A nanobody against viral GroES, variant by variant

The starting design is a 121-residue nanobody modelled against a viral co-chaperonin, GroES, which it meets mainly through CDR2 and nearby framework, with help from CDR1 and CDR3. Nothing here has been assayed: every structure and every effect on binding is a model's prediction.

Target sequence: MKQFKPIGDRVLVQEFEVEQDKKTASGIIIPSTAAAEDIKMGKVVAVGPGLYTQNGVLIPMTVTVGDEVALPPYSQAQEVKVGDETYTLYRESELLGTFHETND

Starting nanobody: QVQLQESGGGLVQPGGSLRLSCAASGRIPSMFLASWFRQAPGKEREFVAVATPKGALTFYADSVQGRFTVSRDDAKNTVYLQMNSLKPEDTAVYYCAIQNIYRTGSGYDYWGQGTQVTVSA

Modelled complex:
């Protein structure tokens, strides 16, 4: 079993596949007509430590493992293949947003 | 659909060790992240460790790197967290999670009830 530790502000993501009707982590049902124009989404698997300012102060990451994130439609994100699984490496600044359940 | 039960928590002295277990039952997804989070009183829940499907990769929070080891026994549907060199700062309720990365995109994350770990002199 290998440990993967992203460097800097990198985030390892498992991208979701699009399906006919989608349901977010909050339980909202997204109709199939909206799905045809979907924002790419995925689950955060690993998170780097963040970036340092020129004064050596850490700018910490805002995402954590398990966050559901919206992804840019066009990116040069690097793929990381492990066994039969493919993950995609993003910079945190490339992520469009996170989804959270409102009642928990 | 999925129920998680943590065990193995308790009171331990600094420098001590504990092994947490998380037994999963029900309709367990074929592909999931097995992870541990913790929450100290008055603080937000924070990530501790994760093992990807089939144990391909592990990832740890910096605060526990080198001291904690996550593992999974998929034949027994059990997730483990070996905690060594425990510090008072590790005192928290520890939660096991099965986080869905299944390609259908409609799955839920499942959480256990938590087990208390207390590290004090």
């Amino acid at each position: 079993m290998k440990q993967f530790k992203p460097i800097g502000d990198r985030v390892l993501v498992q991208e979701f596949e699009v399906e006919q009707d989608k349901k977010t982590a909050s339980g909202i049902i997204i109709p199939s007509t909206a799905a045809a124009e979907d924002i790419k989404m995925g689950k955060v698997v690993a998170v780097g430590p963040g970036l340092y300012t020129q004064n050596g102060v850490l700018i910490p990451m805002t995402v954590t493992v398990g966050d559901e994130v919206a992804l840019p439609p066009y990116s040069q994100a690097q793929e990381v293949k492990v066994g039969d699984e493919t993950y995609t490496l993003y910079r945190e600044s490339e992520l469009l947003g996170t989804f959270h359940e409102t009642n928990d | 659909q999925v129920q998680l039960q943590e065990s193995g928590g308790g009171l331990v002295q600094p420098g001590g060790s504990l092994r947490l277990s998380c037994a999963a039952s029900g309709r367990i997804p074929s592909m999931f992240l097995a992870s541990w989070f913790r929450q100290a009183p008055g603080k937000e829940r924070e990530f501790v460790a994760v093992a990807t499907p089939k144990g391909a990769l592990t990832f740890y929070a910096d605060s526990v790197q080198g001291r904690f080891t996550v593992s999974r026994d998929d034949a027994k549907n059990t997730v483990y967290l070996q905690m060594n060199s425990l510090k008072p700062e590790d005192t928290a309720v520890y939660y096991c999670a099965i986080q869905n990365i299944y390609r259908t995109g409609s799955g839920y994350d499942y959480w256990g009830q938590g087990t208390q770990v207390t590290v004090s002199a």

Numbering runs sequentially along each chain and follows no antibody scheme. In CDR2, T58 pairs its backbone with target K2 and F4, L57 rests on target F4 and V82, F59 covers target K5, P6, A46, V47 and V65, and K54 forms a salt bridge with target D84. Framework residues Y60, D62 and Q65 meet target Q3 and K5, while CDR1's L33 touches target V45. From CDR3, I101 lies against target Q14 and K43, and D109 pairs with that lysine. Each variant is built on the best design so far, called the baseline, and compared with it.

I101L is a predicted gain for binding. This CDR3 residue lies against target Q14 and K43 both before and after, so the contacts do not explain the difference. Leucine branches one carbon farther from the backbone than isoleucine, which may suit the loop or the surface better. L101 joins the baseline.

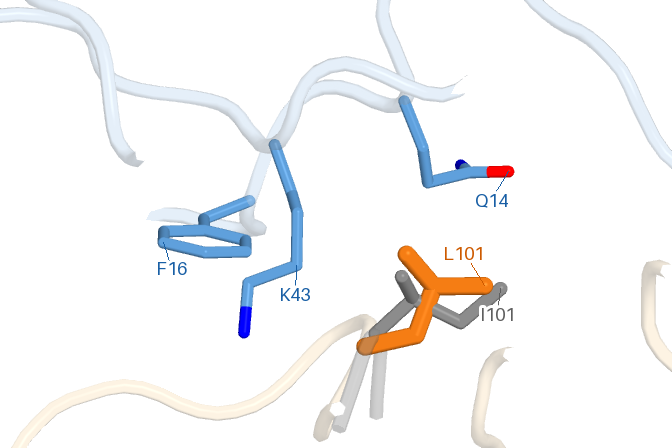
I101L, with the old side chain in gray, the new one in orange and target Q14, F16 and K43 in blue. Dashes in these pictures mark polar contacts in a single prediction; the discussion ignores those that don't recur across predictions.

For F59D, predicted binding to the target is much lower. The CDR2 phenylalanine covers a largely nonpolar patch that includes target P6, A46, V47 and V65, and with aspartate the model cannot place the nanobody reliably. A likely reason is the cost of stripping water from a carboxylate to set it against hydrocarbon. The baseline keeps F59.

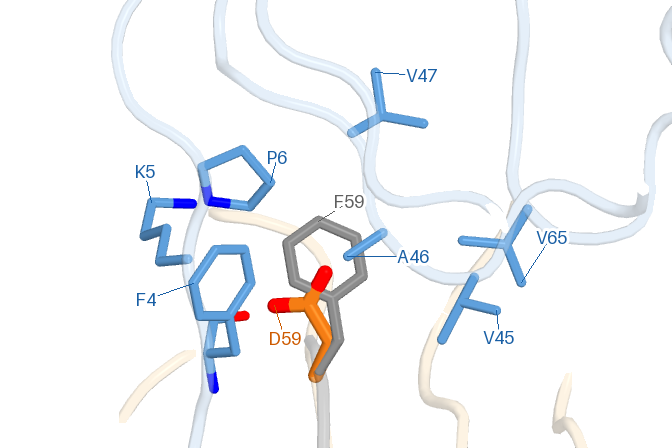
F59D laid onto the earlier design's pose, with target K5, P6, A46, V47 and V65.

In the T52N/L101I/Y108S variant, modelled recognition of the target is far poorer than in the baseline. Beforehand, T52 in CDR2 leans on target Y87, L101 meets target Q14 and K43, and Y108 in CDR3 only grazes target E101. No dependable pose remains. Returning to isoleucine undoes the earlier gain, but the blame cannot be divided among the three replacements, and all are dropped.

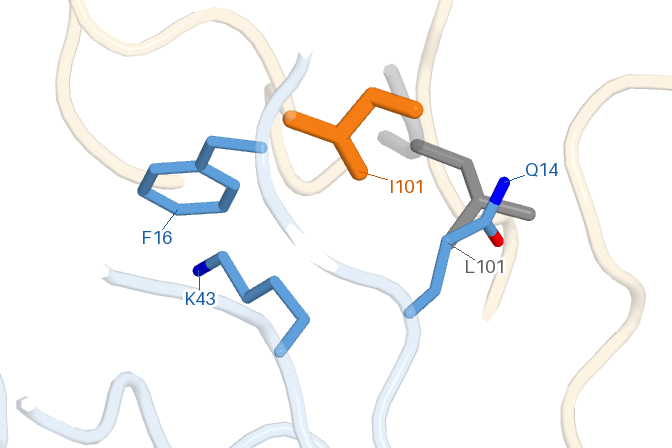
L101I beside target Q14, F16 and K43.

The model suggests that the A56F variant binds far less strongly than the baseline. A56 in CDR2 touches target V82 and makes a backbone hydrogen bond with target K2. Phenylalanine could in principle keep that bond, yet no convincing complex emerges. The contacts give no clear reason why the ring fares badly in this background, and the variant is set aside.

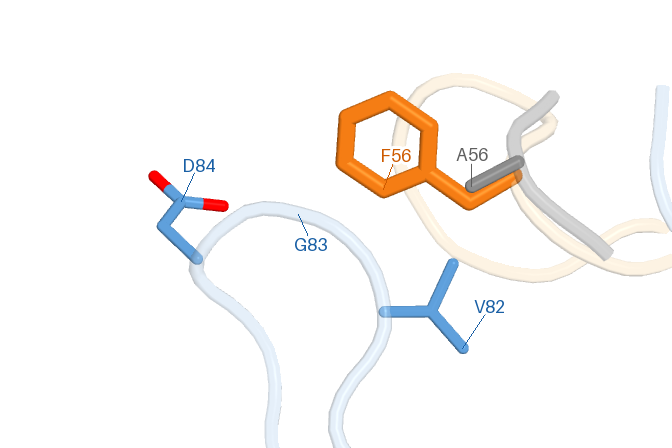
A56F near target V82, G83 and D84.

Variant L57A/T58E/N100V behaves in the model as a severely compromised binder. It shortens the leucine resting on target F4 and V82, puts a charge where T58 pairs with the target's first strand, and changes CDR3's N100, which has a backbone hydrogen bond to target K43. The resulting pose is too uncertain to read. Lost nonpolar packing is one plausible cause among several, and the baseline stands.

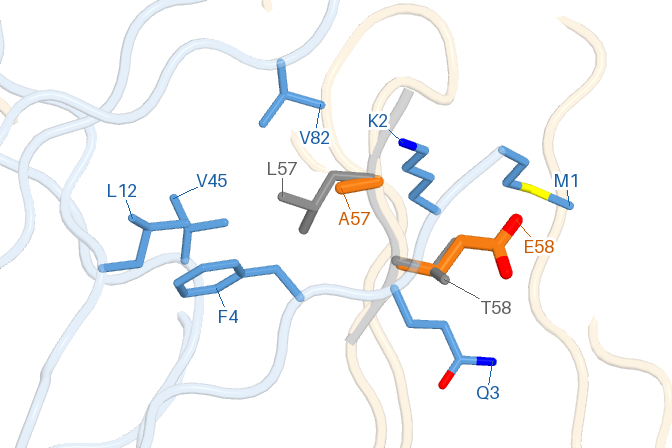
L57A/T58E laid onto the earlier design's pose, with target M1, K2, F4 and V82.

The predicted effect of R103W on binding is unfavorable. R103 in CDR3 only brushes target F16, so there is little direct contact to lose, yet the tryptophan variant has no reliable pose. The loop may need arginine's charge or flexibility, though the contacts cannot show this. R103 stays.

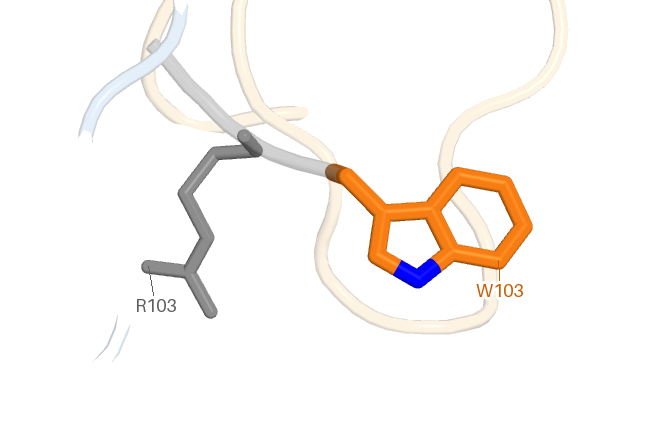
R103W, with no target residue close enough to be drawn.

L57S/F59I/L101V is a large predicted loss for binding. All three replacements shrink hydrophobic side chains that touch the target: L57 at target F4 and V82, F59 at the patch around target A46, and L101 at target Q14 and K43. The model finds no settled arrangement. Thinning these contacts together may be too costly, and none of the replacements is kept.

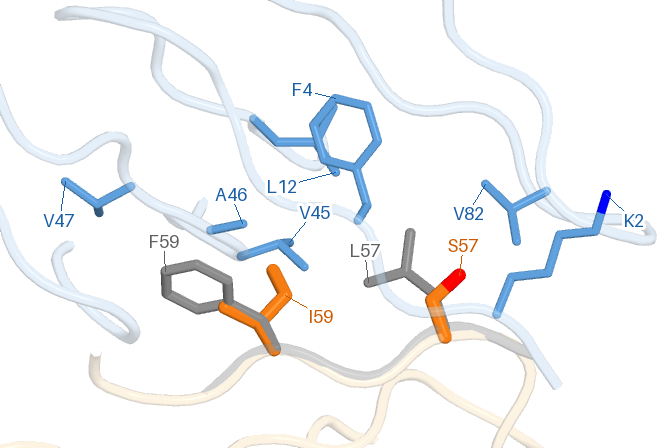
L57S/F59I laid onto the earlier design's pose, with target F4, A46, V47 and V82.

For L33I/F59W/T104V, computed binding is much lower. L33 in CDR1 lies on target K43 and V45, F59 covers its nonpolar patch, and T104 in CDR3 has no consistent partner. The variant cannot be placed with confidence. Tryptophan may crowd the patch, or isoleucine may fit poorly at position 33, but neither is tested alone. The baseline is unchanged.

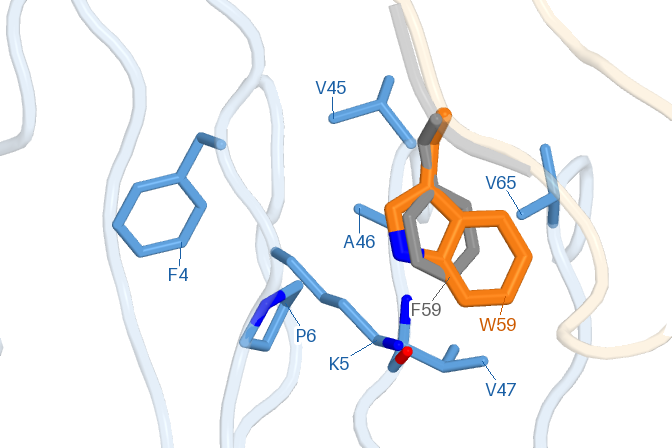
F59W beside target K5, P6, A46, V47 and V65.

In the M31R/A56F variant, predicted recognition of the target is improved over the baseline. M31 in CDR1 merely skims target E85, whereas R31 forms salt bridges with both target E17 and E85. F56 keeps the backbone bond to target K2 and spreads from target V82 onto G83 and E85. CDR3 also engages more: L101 gains a backbone hydrogen bond with target E17, and R103 touches target D38 and bonds to the backbone of target I39.

Because A56F alone fares so badly, the arginine makes the difference in this background, perhaps by securing a pose that has room for the ring. Whether the ring itself helps is unknown. Both replacements join the baseline.

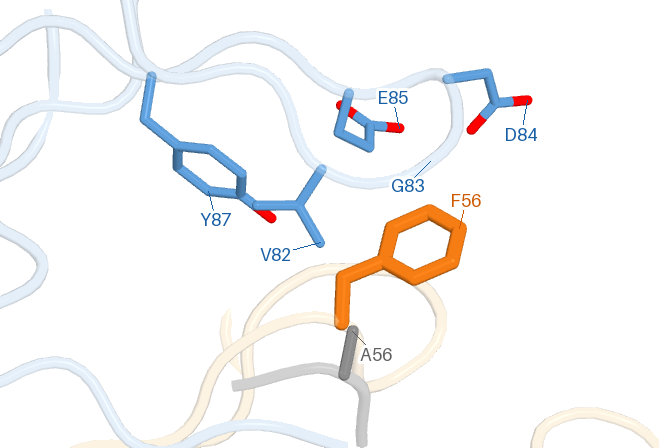
A56F with target V82, G83, D84, E85 and Y87.

The N100S/L101I variant appears in the model to bind far less strongly than the baseline. S100 loses the backbone bond to target K43, and I101 retains target Q14 and the bond to target E17 but leaves target F16 and K43. Farther away, F59 picks up target F4, L12 and V45, while F56 and T58 lose their hydrogen bonds to target K2. This suggests that the whole nanobody shifts. The pair is dropped.

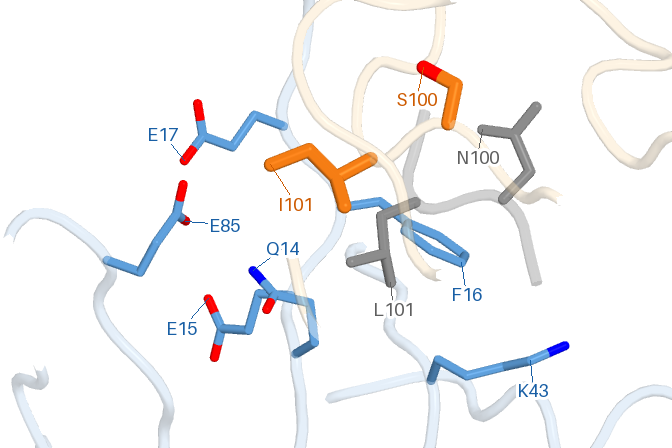
N100S/L101I with target Q14, F16, E17 and K43.

Variant L101I is predicted to be a much weaker binder. Isoleucine holds only target Q14, giving up target F16 and K43 and the backbone bond to target E17. In CDR2, T52 leaves target V45 and F56 leaves target E85. This replacement alone is thus enough for a large loss, with no need to blame S100. Branching next to the backbone probably fits this site poorly, and L101 stays.

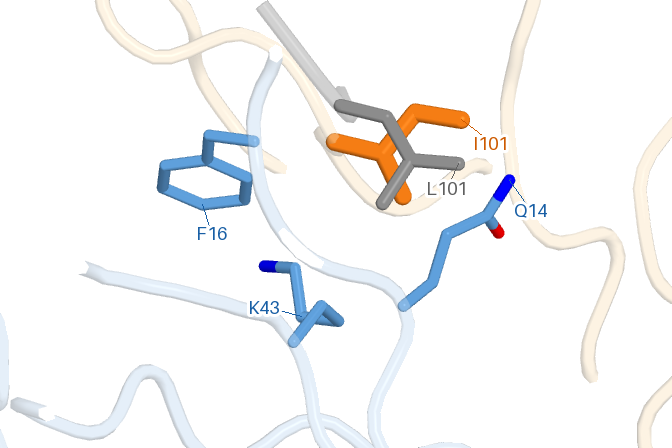
L101I with target Q14, F16 and K43.

For F59V/Q99L/N100S, the model's verdict on binding is favorable. V59 keeps only target A46 from the phenylalanine's patch. In CDR3, Q99 lies on target K43 whereas L99 just skirts it and target G66, and S100 preserves the backbone bond to that lysine. T52 and P53 lose target V45 and Q14, respectively, but T104 gains a hydrogen bond to target E68 and S106 reaches target E19.

The replaced residues themselves touch less, so the benefit may come from a better-seated CDR3. No single replacement can take the credit, and all three enter the baseline.

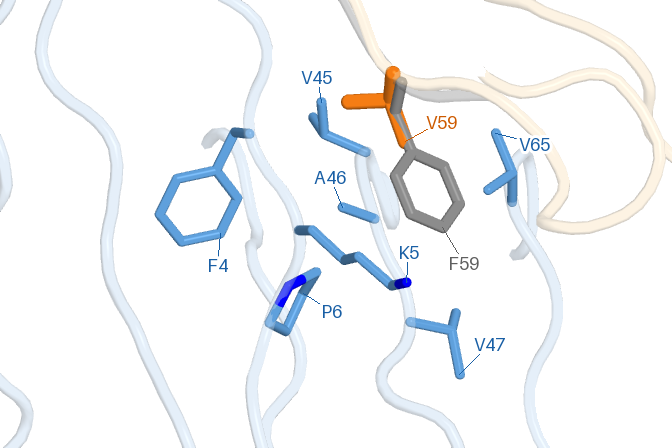
F59V beside target P6, A46, V47 and V65.

V59L/S100N is a large computed loss for binding. V59 touches target A46 and S100 has its backbone bond to target K43, but with leucine and asparagine no trustworthy pose is found. Earlier baselines accommodate both N100 and the larger F59, so size alone is a poor explanation, and the preferences may depend on the surrounding sequence. V59 and S100 remain.

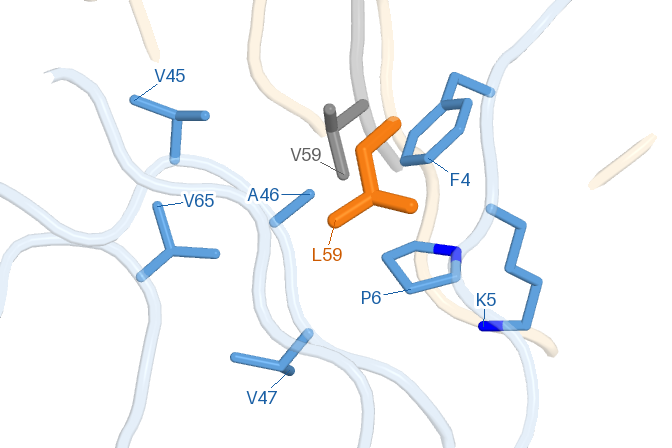
V59L beside target V45, A46, V47 and V65.

For L57F/R103K, predicted binding is lower. F57 adds target L12 and V45 to the leucine's contacts with target K2, F4, V82 and Y87. K103 keeps target F16 but loses target M41 and the bond to the backbone of target I39. Also gone are R31's salt bridge with target E17, L33's contact with target K43 and T52's hydrogen bond to target Y87. Lysine may be a poor substitute for arginine, or the ring may displace the nanobody. Neither is kept.

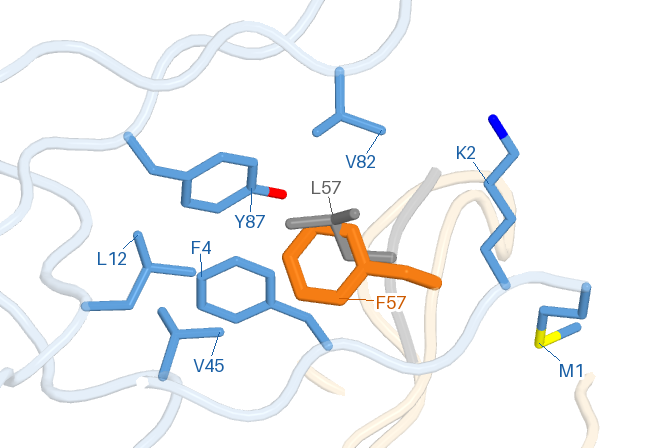
L57F among target K2, F4, L12, V45, V82 and Y87.

In the T52I/S100R/Y102W variant, modelled recognition is far poorer than in the baseline. Isoleucine lacks the hydroxyl with which T52 can bond to target Y87, arginine brings positive charge near target K43, and tryptophan enlarges the CDR3 ring lying on target E17 and E19. With no credible pose to inspect, any of these could be responsible. The baseline holds.

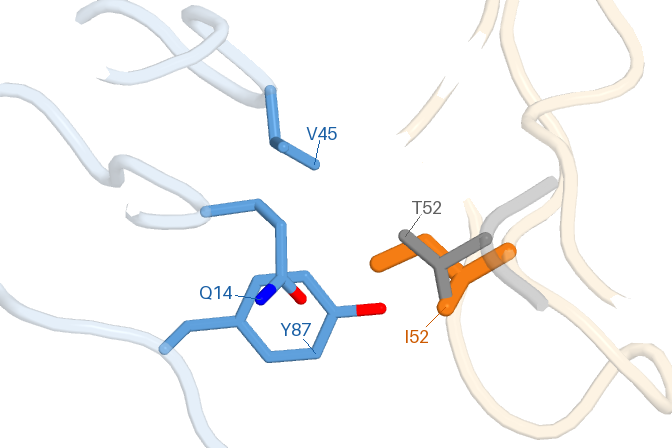
T52I beside target Q14, V45 and Y87.

The F56A/R103G variant is expected to bind less strongly than the baseline. A56 retains target V82 but loses target G83 and E85 and the backbone bond to target K2. G103 gives up target M41 and I39 and hardly reaches target F16 and E68. L33, K54 and L101 also lose contacts, with target K43, D84 and E17 respectively. Removing two large side chains seems to loosen the interface broadly, and the variant is dropped.

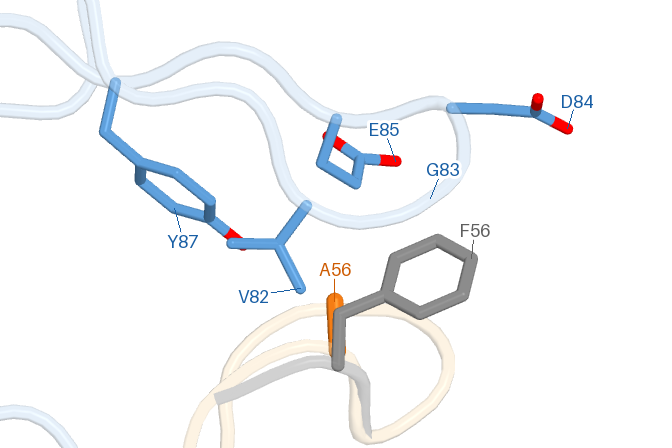
F56A with target V82, G83, D84, E85 and Y87.

Variant Y102T/T104H is modelled as roughly equivalent to the baseline. T102 only grazes target F16 and E17, where tyrosine rests on target E17 and E19. H104 lacks threonine's hydrogen bond to target E68, and S106 leaves target E19. These contacts appear dispensable, which cautions against crediting the E68 bond for the earlier gain. With no advantage, the variant is not adopted.

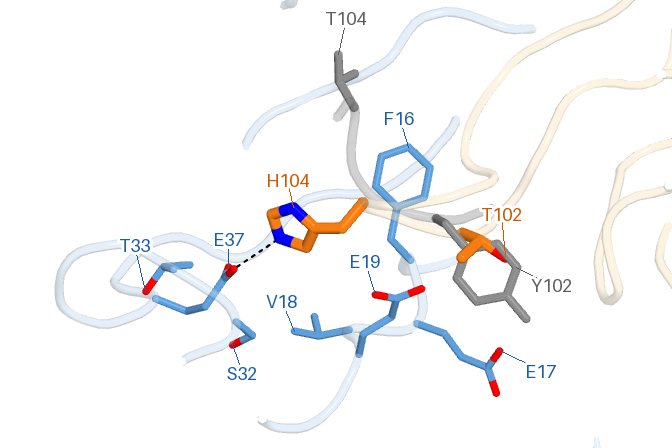
Y102T/T104H near target F16, E17 and E19.

The computed effect of R103G on binding is unfavorable. Glycine loses arginine's packing on target F16 and M41 and its bond to the backbone of target I39. R31 also leaves target E17, and L33 leaves target K43. The arginine may help steady neighboring loops, or glycine may make CDR3 too flexible. Since this replacement suffices for a loss, the earlier pair says little about the worth of F56. R103 stays.

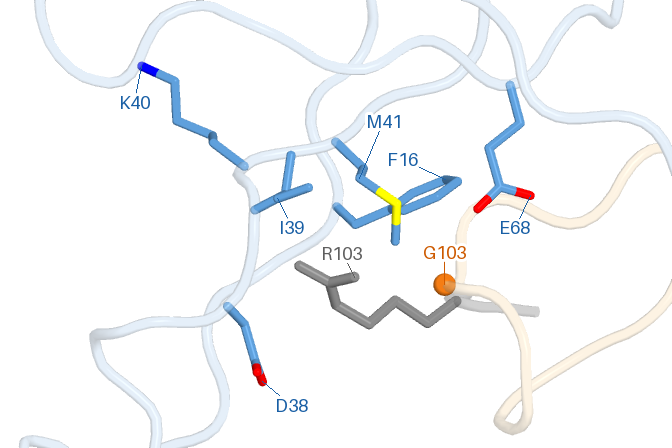
R103G with target F16, I39, M41 and E68.

S100E/T104V is a predicted loss for binding. E100 keeps the backbone bond to target K43 but gains no salt bridge with it. V104 cannot hydrogen-bond to target E68 and only skims target E17 and E19. Y102 gains target F16, while R31 loses target E17 and L33 loses target K43. Glutamate may be unwelcome so near an acidic surface, although the valine could also contribute. The baseline is retained.

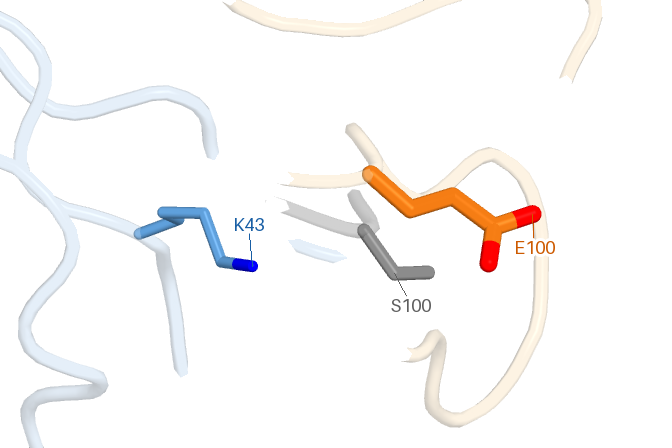
S100E beside target K43.

The best design overall is therefore M31R/A56F/F59V/Q99L/N100S/I101L. It is predicted to bind far better than the starting nanobody, with moderate confidence in the modelled interface.

Final nanobody: QVQLQESGGGLVQPGGSLRLSCAASGRIPSRFLASWFRQAPGKEREFVAVATPKGFLTVYADSVQGRFTVSRDDAKNTVYLQMNSLKPEDTAVYYCAILSLYRTGSGYDYWGQGTQVTVSA

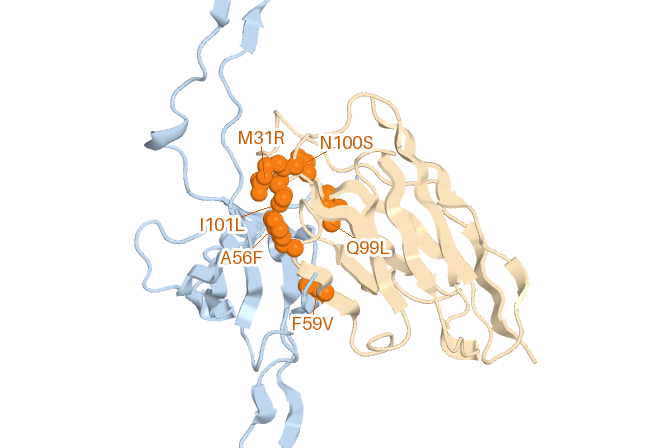
The final complex, with the target in pale blue, the nanobody in pale orange and side chains that differ from the start as orange spheres.

The predictions favor a binder that pairs its CDR2 backbone with target K2 and F4 while securing the surface around target Q14, E17 and K43. The clearest side-chain preferences are leucine over isoleucine at binder position 101, arginine at 103 reaching target F16, I39 and M41, and arginine at 31 bridging target E17 and E85. F56 is supported only in company with R31. On less direct evidence, the predictions favor leucine at binder positions 33 and 57 for nonpolar packing, threonine at 52 beside target Y87, and valine at 59 together with L99 and S100. The salt bridges from K54, D62 and D109 to target D84, K5 and K43 are present in both the starting and final designs but are untested.

The predictions argue against aspartate at binder position 59, glycine or tryptophan at 103, and shrinking several hydrophobic anchors at once. Positions 102 and 104 appear to offer some freedom. Extra contact at one residue is no guarantee of better predicted binding, so each replacement is best judged by what happens across the whole interface.